# Minibinder mutations against a Gp15 family bacteriophage protein from Mycoplasmopsis

Target sequence: MPLLIDYIQDLDLIVSAFKAQYNISPDMILKLKGKEFIAYLSALSDDTLLSKVITARSLDDSQLSDGYKELKKRFKLNLRANENSASSALVSFAKAMGRKGL

Starting binder sequence: MDLSPEAKEAVRILKKLGFEILDIAELSPDTHLIAVRAVDDPSKPAMIIIDGDKVRILPRRPQ

Here is the predicted structure of the unmutated complex.
């Protein structure tokens, strides 16, 4: 089975889906337990953009309408990340959180 | 739950930097969600998603 979702790259689609389907804001997402997050994610309907993108990734181009081919192209998983290392990003975030209150 | 080496390191770093771990969940075999809050400001939660050496943090910019 090819990779259908990347939680790093697709996080914005997930956030949008939670708002669209559950009216859960980004701030409310932060308060979810991990099991709640997984449950909401697994129960997303076919109507969300994320679900359509996953569908487009799951099928060969011969099985896709032109619209779904465009979704697949637009949201193609890109394994070449240009982000800072995880450690550096965590340290920078922590400094912003902790240093603002000093 | 068996954490990836990267998730274990992230937990270690977060604790050292003054966060408490509220929950950890496996999104996929190599991808973990880590819910935290600052120990000195419990009104400031954050969610960290770790996939190998890649990370996403919500909120994107802390308050």
């Amino acid at each position: 089975m090819p990779l259908l979702i990347d939680y790093i790259q697709d996080l914005d689609l997930i956030v949008s889906a939670f708002k669209a389907q559950y009216n859960i804001s980004p701030d409310m997402i932060l308060k979810l337990k991990g099991k709640e997050f997984i449950a909401y994610l697994s129960a997303l309907s076919d109507d969300t953009l994320l679900s359509k993108v996953i569908t487009a990734r799951s099928l060969d181009d011969s099985q896709l309408s032109d619209g779904y081919k465009e979704l697949k192209k637009r949201f193609k998983l890109n394994l070449r990340a240009n982000e800072n290392s995880a450690s550096s990003a965590l340290v920078s975030f922590a400094k912003a959180m902790g240093r603002k209150g000093l | 739950m068996d954490l990836s080496p990267e998730a274990k390191e992230a937990v270690r770093i977060l604790k050292k930097l003054g966060f408490e771990i509220l929950d950890i969940a496996e999104l996929s075999p190599d991808t973990h969600l880590i819910a935290v809050r600052a120990v000195d400001d419990p009104s400031k939660p954050a969610m960290i998603i770790i996939d190998g050496d890649k990370v996403r943090i919500l909120p994107r910019r802390p308050q």

All structures and binding effects described here are computed predictions, not experimental observations.

## Tyrosine at 19 and asparagine at 60

Given tyrosine in place of Phe19 and asparagine in place of Arg60, the candidate is expected to fall far short of the parent sequence, here the starting design, in binding. No reliable complex emerges. Binder Phe19, on strand 1, lies against target Ala94 and Met97, where a hydroxyl may be unwelcome, while Arg60, in a loop, forms a salt bridge with target Asp12. Either change could be responsible.

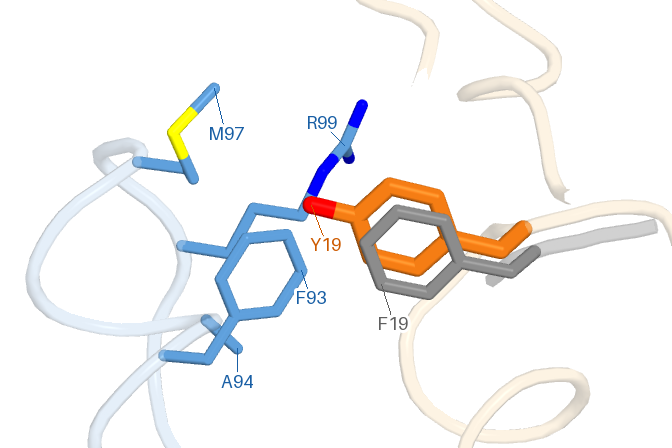
Tyrosine in place of binder Phe19 near target Phe93, Ala94 and Met97, with the old side chain gray, the new one orange and target residues blue. These views use one predicted model apiece and draw its polar contacts as dashes; the description keeps to bonds found in a majority of the models.

## Arginine at 45

In the presence of arginine in place of Pro45, predicted binding appears enhanced. The proline, on binder strand 3, rests only on target Leu30. Arginine keeps that contact, reaches target Lys31 and hydrogen-bonds to the Leu30 backbone. Its length and donor groups plausibly outweigh a lost contact between binder Met47 and target Leu30. This candidate becomes the parent sequence.

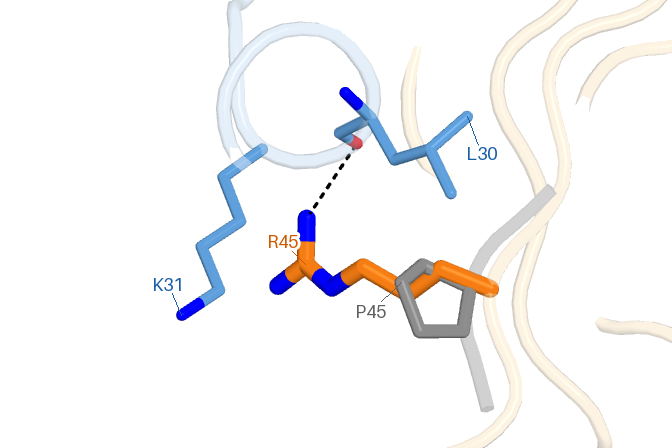
Arginine in place of binder Pro45, with target Leu30 and Lys31.

## Serine at 51 and asparagine at 53

Predicted affinity with serine in place of Asp51 and asparagine in place of Asp53 stays about the same. On binder strand 3, serine retains the contact with target Ile8 and removes a negative charge near target Asp6. In the adjoining loop, a glancing contact with target Ala86 becomes a hydrogen bond between backbones. Neither apparent advantage yields a net gain, and the pair is not kept.

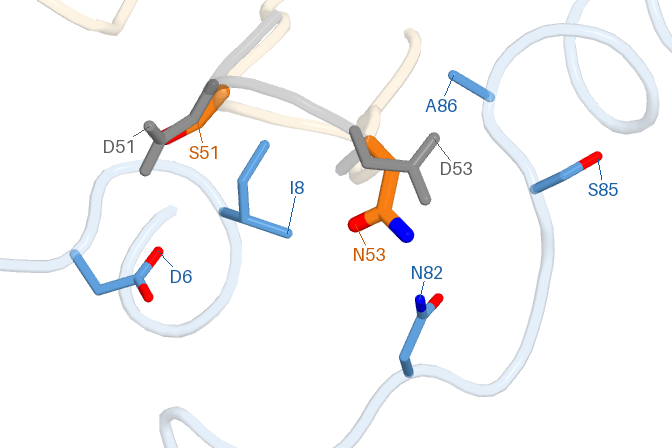
Asparagine in place of binder Asp53 and serine in place of Asp51, with target Asp6, Ile8 and Ala86.

## Valine at 14 and glutamine at 58

When valine in place of Leu14 and glutamine in place of Leu58 are modeled, the complex is greatly destabilized and has no dependable arrangement. Binder Leu14, on the helix, meets target Leu90, and Leu58, on strand 4, meets target Leu11. Shortening one leucine and making the other polar may weaken two hydrophobic contacts at once. The parent sequence stands.

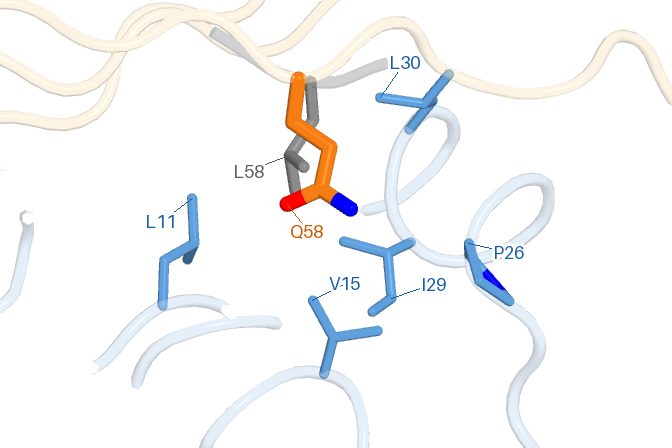
Glutamine in place of binder Leu58, overlaid on the parent's pose, with target Leu11, Val15 and Leu30.

## Valine at 33 and asparagine at 44

Once valine in place of Leu33 and asparagine in place of Lys44 are in the sequence, predicted affinity is much lower. Valine, on binder strand 2, still touches target Phe37. On strand 3, lysine lies along target Met97 and hydrogen-bonds to its backbone, whereas asparagine only grazes it. Binder Phe19 also loses target Ala94, and binder Leu58 changes partners. The shorter side chains may seat the binder less well, and both are discarded.

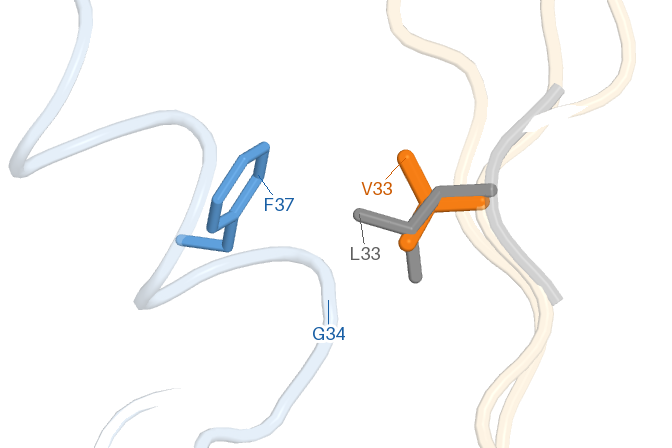
Valine in place of binder Leu33, with target Gly34 and Phe37.

## Histidine at 26 and asparagine at 56

When histidine in place of Glu26 and asparagine in place of Arg56 are applied, predicted binding weakens. Binder position 26, on strand 1, only brushes target Ile38 in either form. On strand 4, asparagine preserves arginine's contacts with target Ile8 and Leu11 and its hydrogen bond to the Ile8 backbone, but loses the salt bridge to target Asp12. That loss is a plausible, though not isolated, cause. Neither mutation is kept.

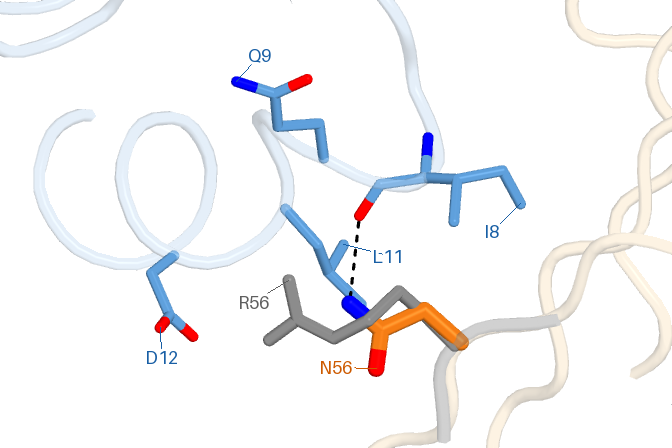
Asparagine in place of binder Arg56, with target Ile8, Leu11 and Asp12.

## Isoleucine at 27 and tyrosine at 45

Given isoleucine in place of Leu27 and tyrosine in place of Arg45, the candidate is expected to bind far less well than the parent sequence, and no credible complex forms. Binder Leu27, on strand 1, fits against target Tyr7, Phe37 and Ile38, a cluster that may be sensitive to side-chain shape. Tyrosine may also fail to reproduce arginine's hydrogen bond to target Leu30. Both are dropped.

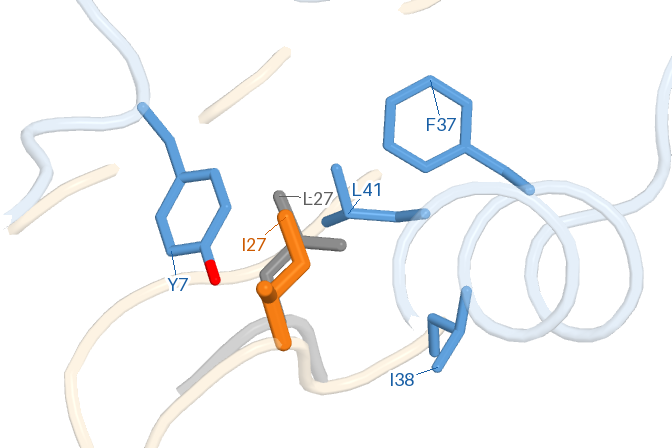
Isoleucine in place of binder Leu27, with target Tyr7, Phe37 and Ile38.

## Isoleucine at 59

In the presence of isoleucine in place of Pro59, predicted binding appears sharply diminished. Proline, on binder strand 4, touches target Leu30 and Phe93, but isoleucine keeps only Phe93. Nearby, binder Leu58 shifts off target Leu11, and binder Pro62 loses target Ala96 and Met97. The rigid ring probably shapes this stretch of backbone, and proline is retained.

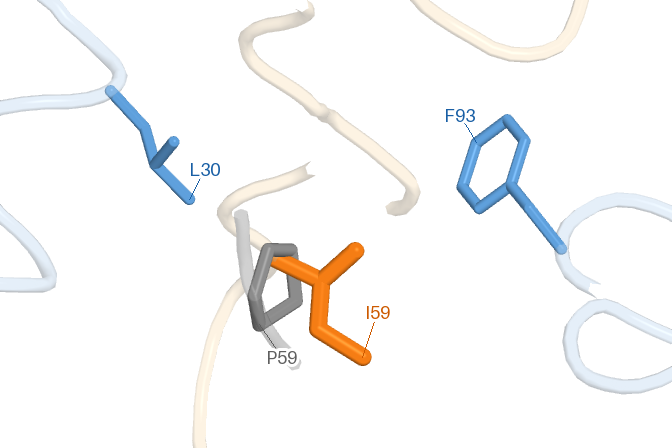
Isoleucine in place of binder Pro59, with target Leu30 and Phe93.

## Lysine at 61

Predicted affinity with lysine in place of Arg61 is essentially unchanged. Neither side chain at this binder loop position holds a steady contact with the target, and the positive charge is conserved. The parent sequence keeps arginine.

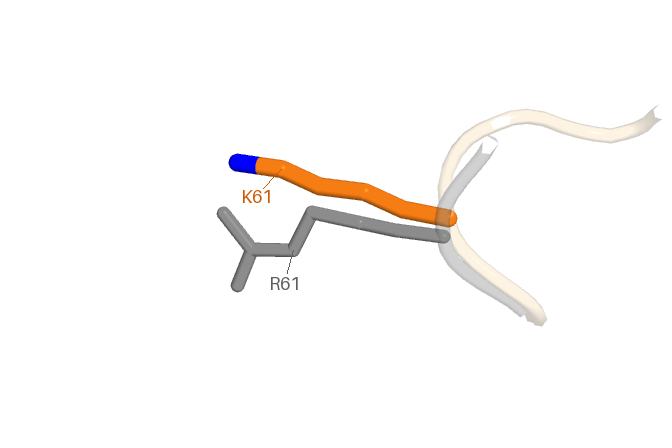
Lysine in place of binder Arg61, with no target residue near enough to draw.

## Glutamine at 28

When glutamine in place of Ser28 is modeled, the stability of the complex is about the same. Serine, on binder strand 1, skims target Tyr7, while the longer glutamine lies against it. The added contact apparently contributes little and is not carried forward.

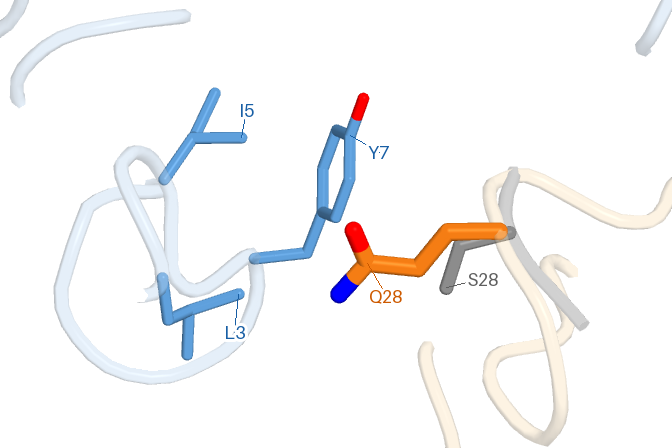
Glutamine in place of binder Ser28, with target Leu3, Ile5 and Tyr7.

## Methionine at 27 and tyrosine at 56

Once methionine in place of Leu27 and tyrosine in place of Arg56 are in the sequence, predicted affinity is far lower, with no trustworthy binding mode. Flexible methionine may fill the target's Tyr7, Phe37 and Ile38 cluster less snugly than leucine, and tyrosine cannot form a salt bridge with target Asp12. Their effects cannot be separated, and neither is adopted.

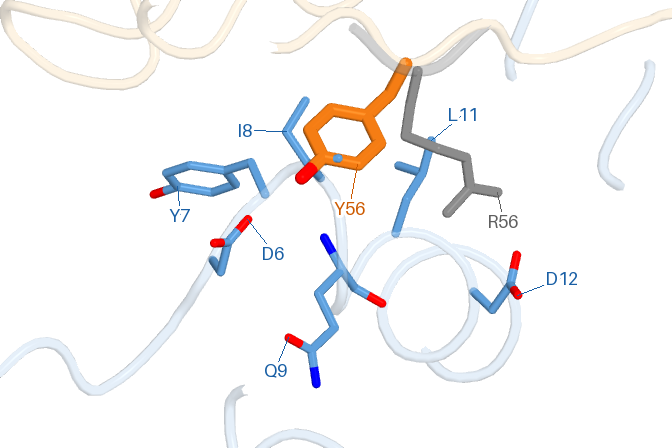
Tyrosine in place of binder Arg56, overlaid on the parent's pose, with target Ile8, Leu11 and Asp12.

## Serine at 27 and isoleucine at 55

When serine in place of Leu27 and isoleucine in place of Val55 are applied, predicted binding weakens greatly and the binder finds no settled position. Small, polar serine is unlikely to cover the hydrophobic cluster around target Phe37. Binder Val55, on strand 4, abuts target Ala86, where a larger side chain could cause crowding. The parent sequence is retained.

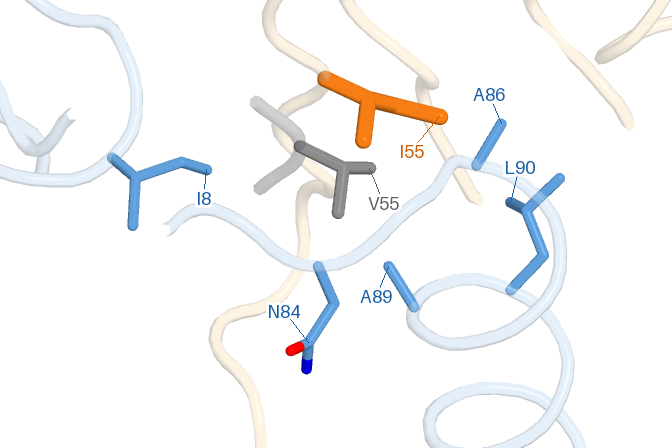
Isoleucine in place of binder Val55, with target Ala86, Ala89 and Leu90.

## Threonine at 17 and valine at 58

Given threonine in place of Leu17 and valine in place of Leu58, the candidate is expected to bind far more poorly than the parent sequence, and its placement is uncertain. Binder Leu17, on the helix, covers target Val91 and Ala94, while Leu58 reaches target Leu11. Both replacements are shorter and may leave hydrophobic surface uncovered. Neither is kept.

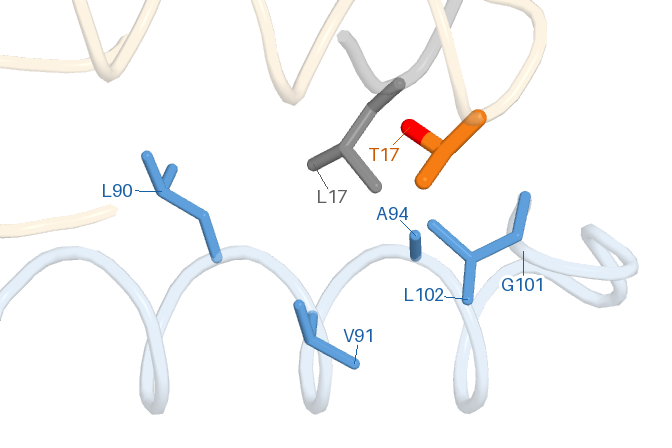
Threonine in place of binder Leu17, with target Leu90, Val91 and Ala94.

## Valine at 26 and leucine at 51

In the presence of valine in place of Glu26 and leucine in place of Asp51, predicted binding appears greatly diminished. Valine still only skirts target Ile38, and leucine keeps the contact with target Ile8 while removing the like charge near target Asp6. Binder Lys54 loses target Ile8, but the contacts do not explain so large a decline. The pair is discarded.

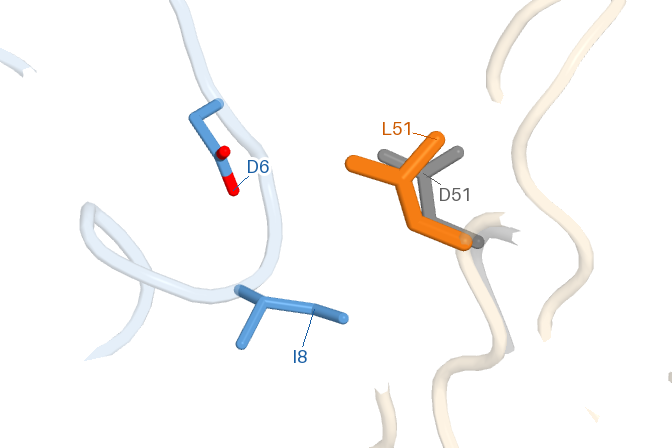
Leucine in place of binder Asp51, with target Asp6 and Ile8.

## Asparagine at 53 and serine at 60

Predicted affinity with asparagine in place of Asp53 and serine in place of Arg60 goes up. Asparagine lightly touches target Asn84 as well as Ala86. Serine gives up the salt bridge to target Asp12 and grazes target Asp27, Leu30 and Met97. Binder Ile49 gains target Tyr7, and binder Leu58 moves from target Leu11 to Leu30. The contacts offer no clear cause, but the Arg60 salt bridge seems dispensable. Both mutations enter the parent sequence.

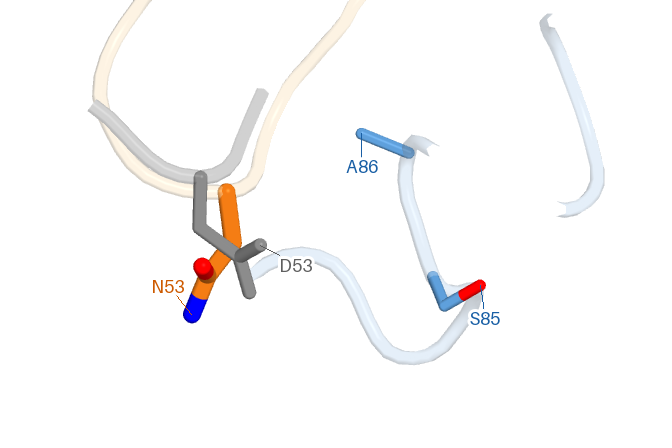
Asparagine in place of binder Asp53, with target Ser85 and Ala86.

## Tyrosine at 17 and leucine at 35

When tyrosine in place of Leu17 and leucine in place of Ala35 are modeled, the complex is stabilized. Tyrosine keeps target Val91 and Ala94 and extends to Lys95. On binder strand 2, leucine reaches target Lys33, where alanine has no lasting contact. Binder Phe19 gains target Gly98 and the binder's Arg61 backbone hydrogen-bonds to target Asp27, although binder Lys44 loses its hydrogen bond. Broader coverage probably helps, but neither mutation can be credited alone. Both are carried forward.

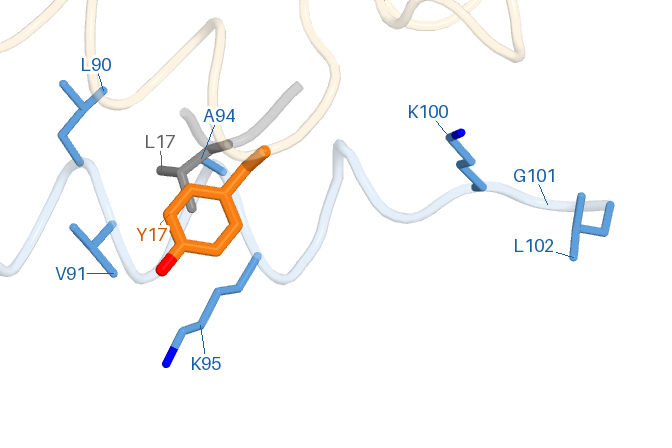
Tyrosine in place of binder Leu17, with target Val91, Ala94 and Lys95.

## Arginine at 16 and serine at 51

Once arginine in place of Lys16 and serine in place of Asp51 are in the sequence, predicted affinity is about the same. Binder position 16, on the helix, engages the target with neither side chain. Serine again keeps target Ile8, suggesting that the repulsion from target Asp6 costs little. The parent sequence stays.

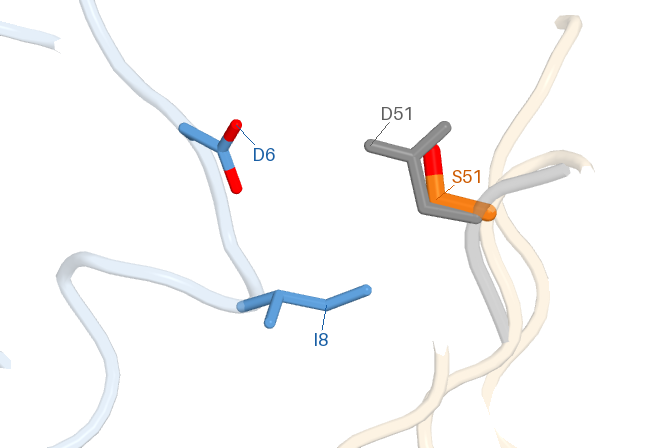
Serine in place of binder Asp51, with target Asp6 and Ile8.

## Glutamine at 28 and methionine at 33

When glutamine in place of Ser28 and methionine in place of Leu33 are applied, predicted binding should persist largely unchanged. Glutamine meets target Tyr7 and hydrogen-bonds to the target's Ile5 backbone, while methionine adds target Gly34 to Phe37. These gains may be offset as binder Leu35 trades target Lys33 for Leu30 and binder Lys44 leaves target Met97. Neither mutation is adopted.

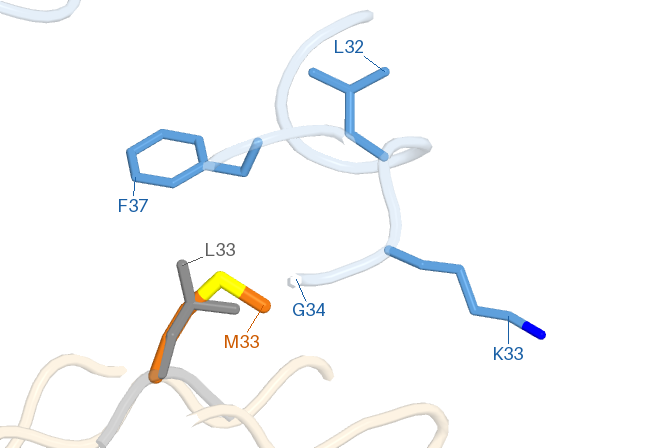
Methionine in place of binder Leu33, with target Gly34 and Phe37.

## The final design

The best design carries Tyr17, Leu35, Arg45, Asn53 and Ser60. It is predicted to bind far better than the starting design, through a confidently modeled interface.

Final binder sequence: MDLSPEAKEAVRILKKYGFEILDIAELSPDTHLILVRAVDDPSKRAMIIIDGNKVRILPSRPQ

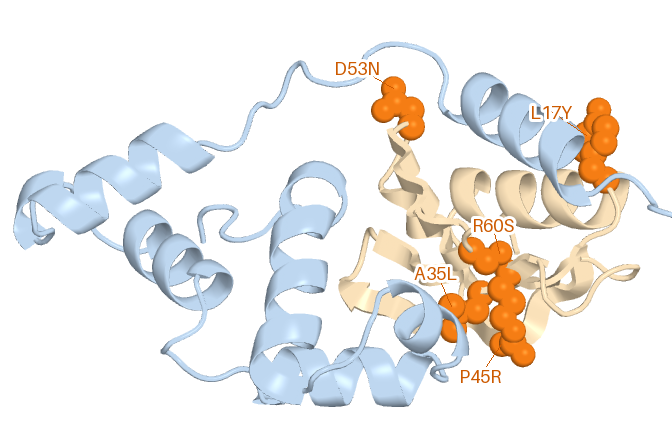
The final complex, with the target pale blue, the binder pale orange and the side chains that differ from the start as orange spheres.

## What the predictions favor

The predictions favor broad hydrophobic coverage of two target surfaces. Binder Ile13, Leu14, Tyr17, Phe19, Ile48 and Ile57 cover the target helix from Ser87 to Gly98, with room for an aromatic ring at 17. Binder Leu27, Leu33, Met47 and Ile49 cover target Tyr7, Ile8, Leu11, Phe37 and Ile38. Around target Leu30, the predictions favor long nonpolar side chains at binder positions 35 and 58 and arginine at 45, which reaches the target backbone. Arginine also suits binder position 56, opposite target Asp12, whereas position 60 can be small and uncharged.

Replacing binder Pro59 with isoleucine is strongly disfavored on its own. Replacing Leu27 or Arg56, or substituting shorter or polar residues for binder leucines 14, 17, 33 and 58, also appears best avoided, although that evidence comes only from paired mutations. Similar positive residues at 16 and 61, glutamine at 28 and serine at 51 offer no predicted gain.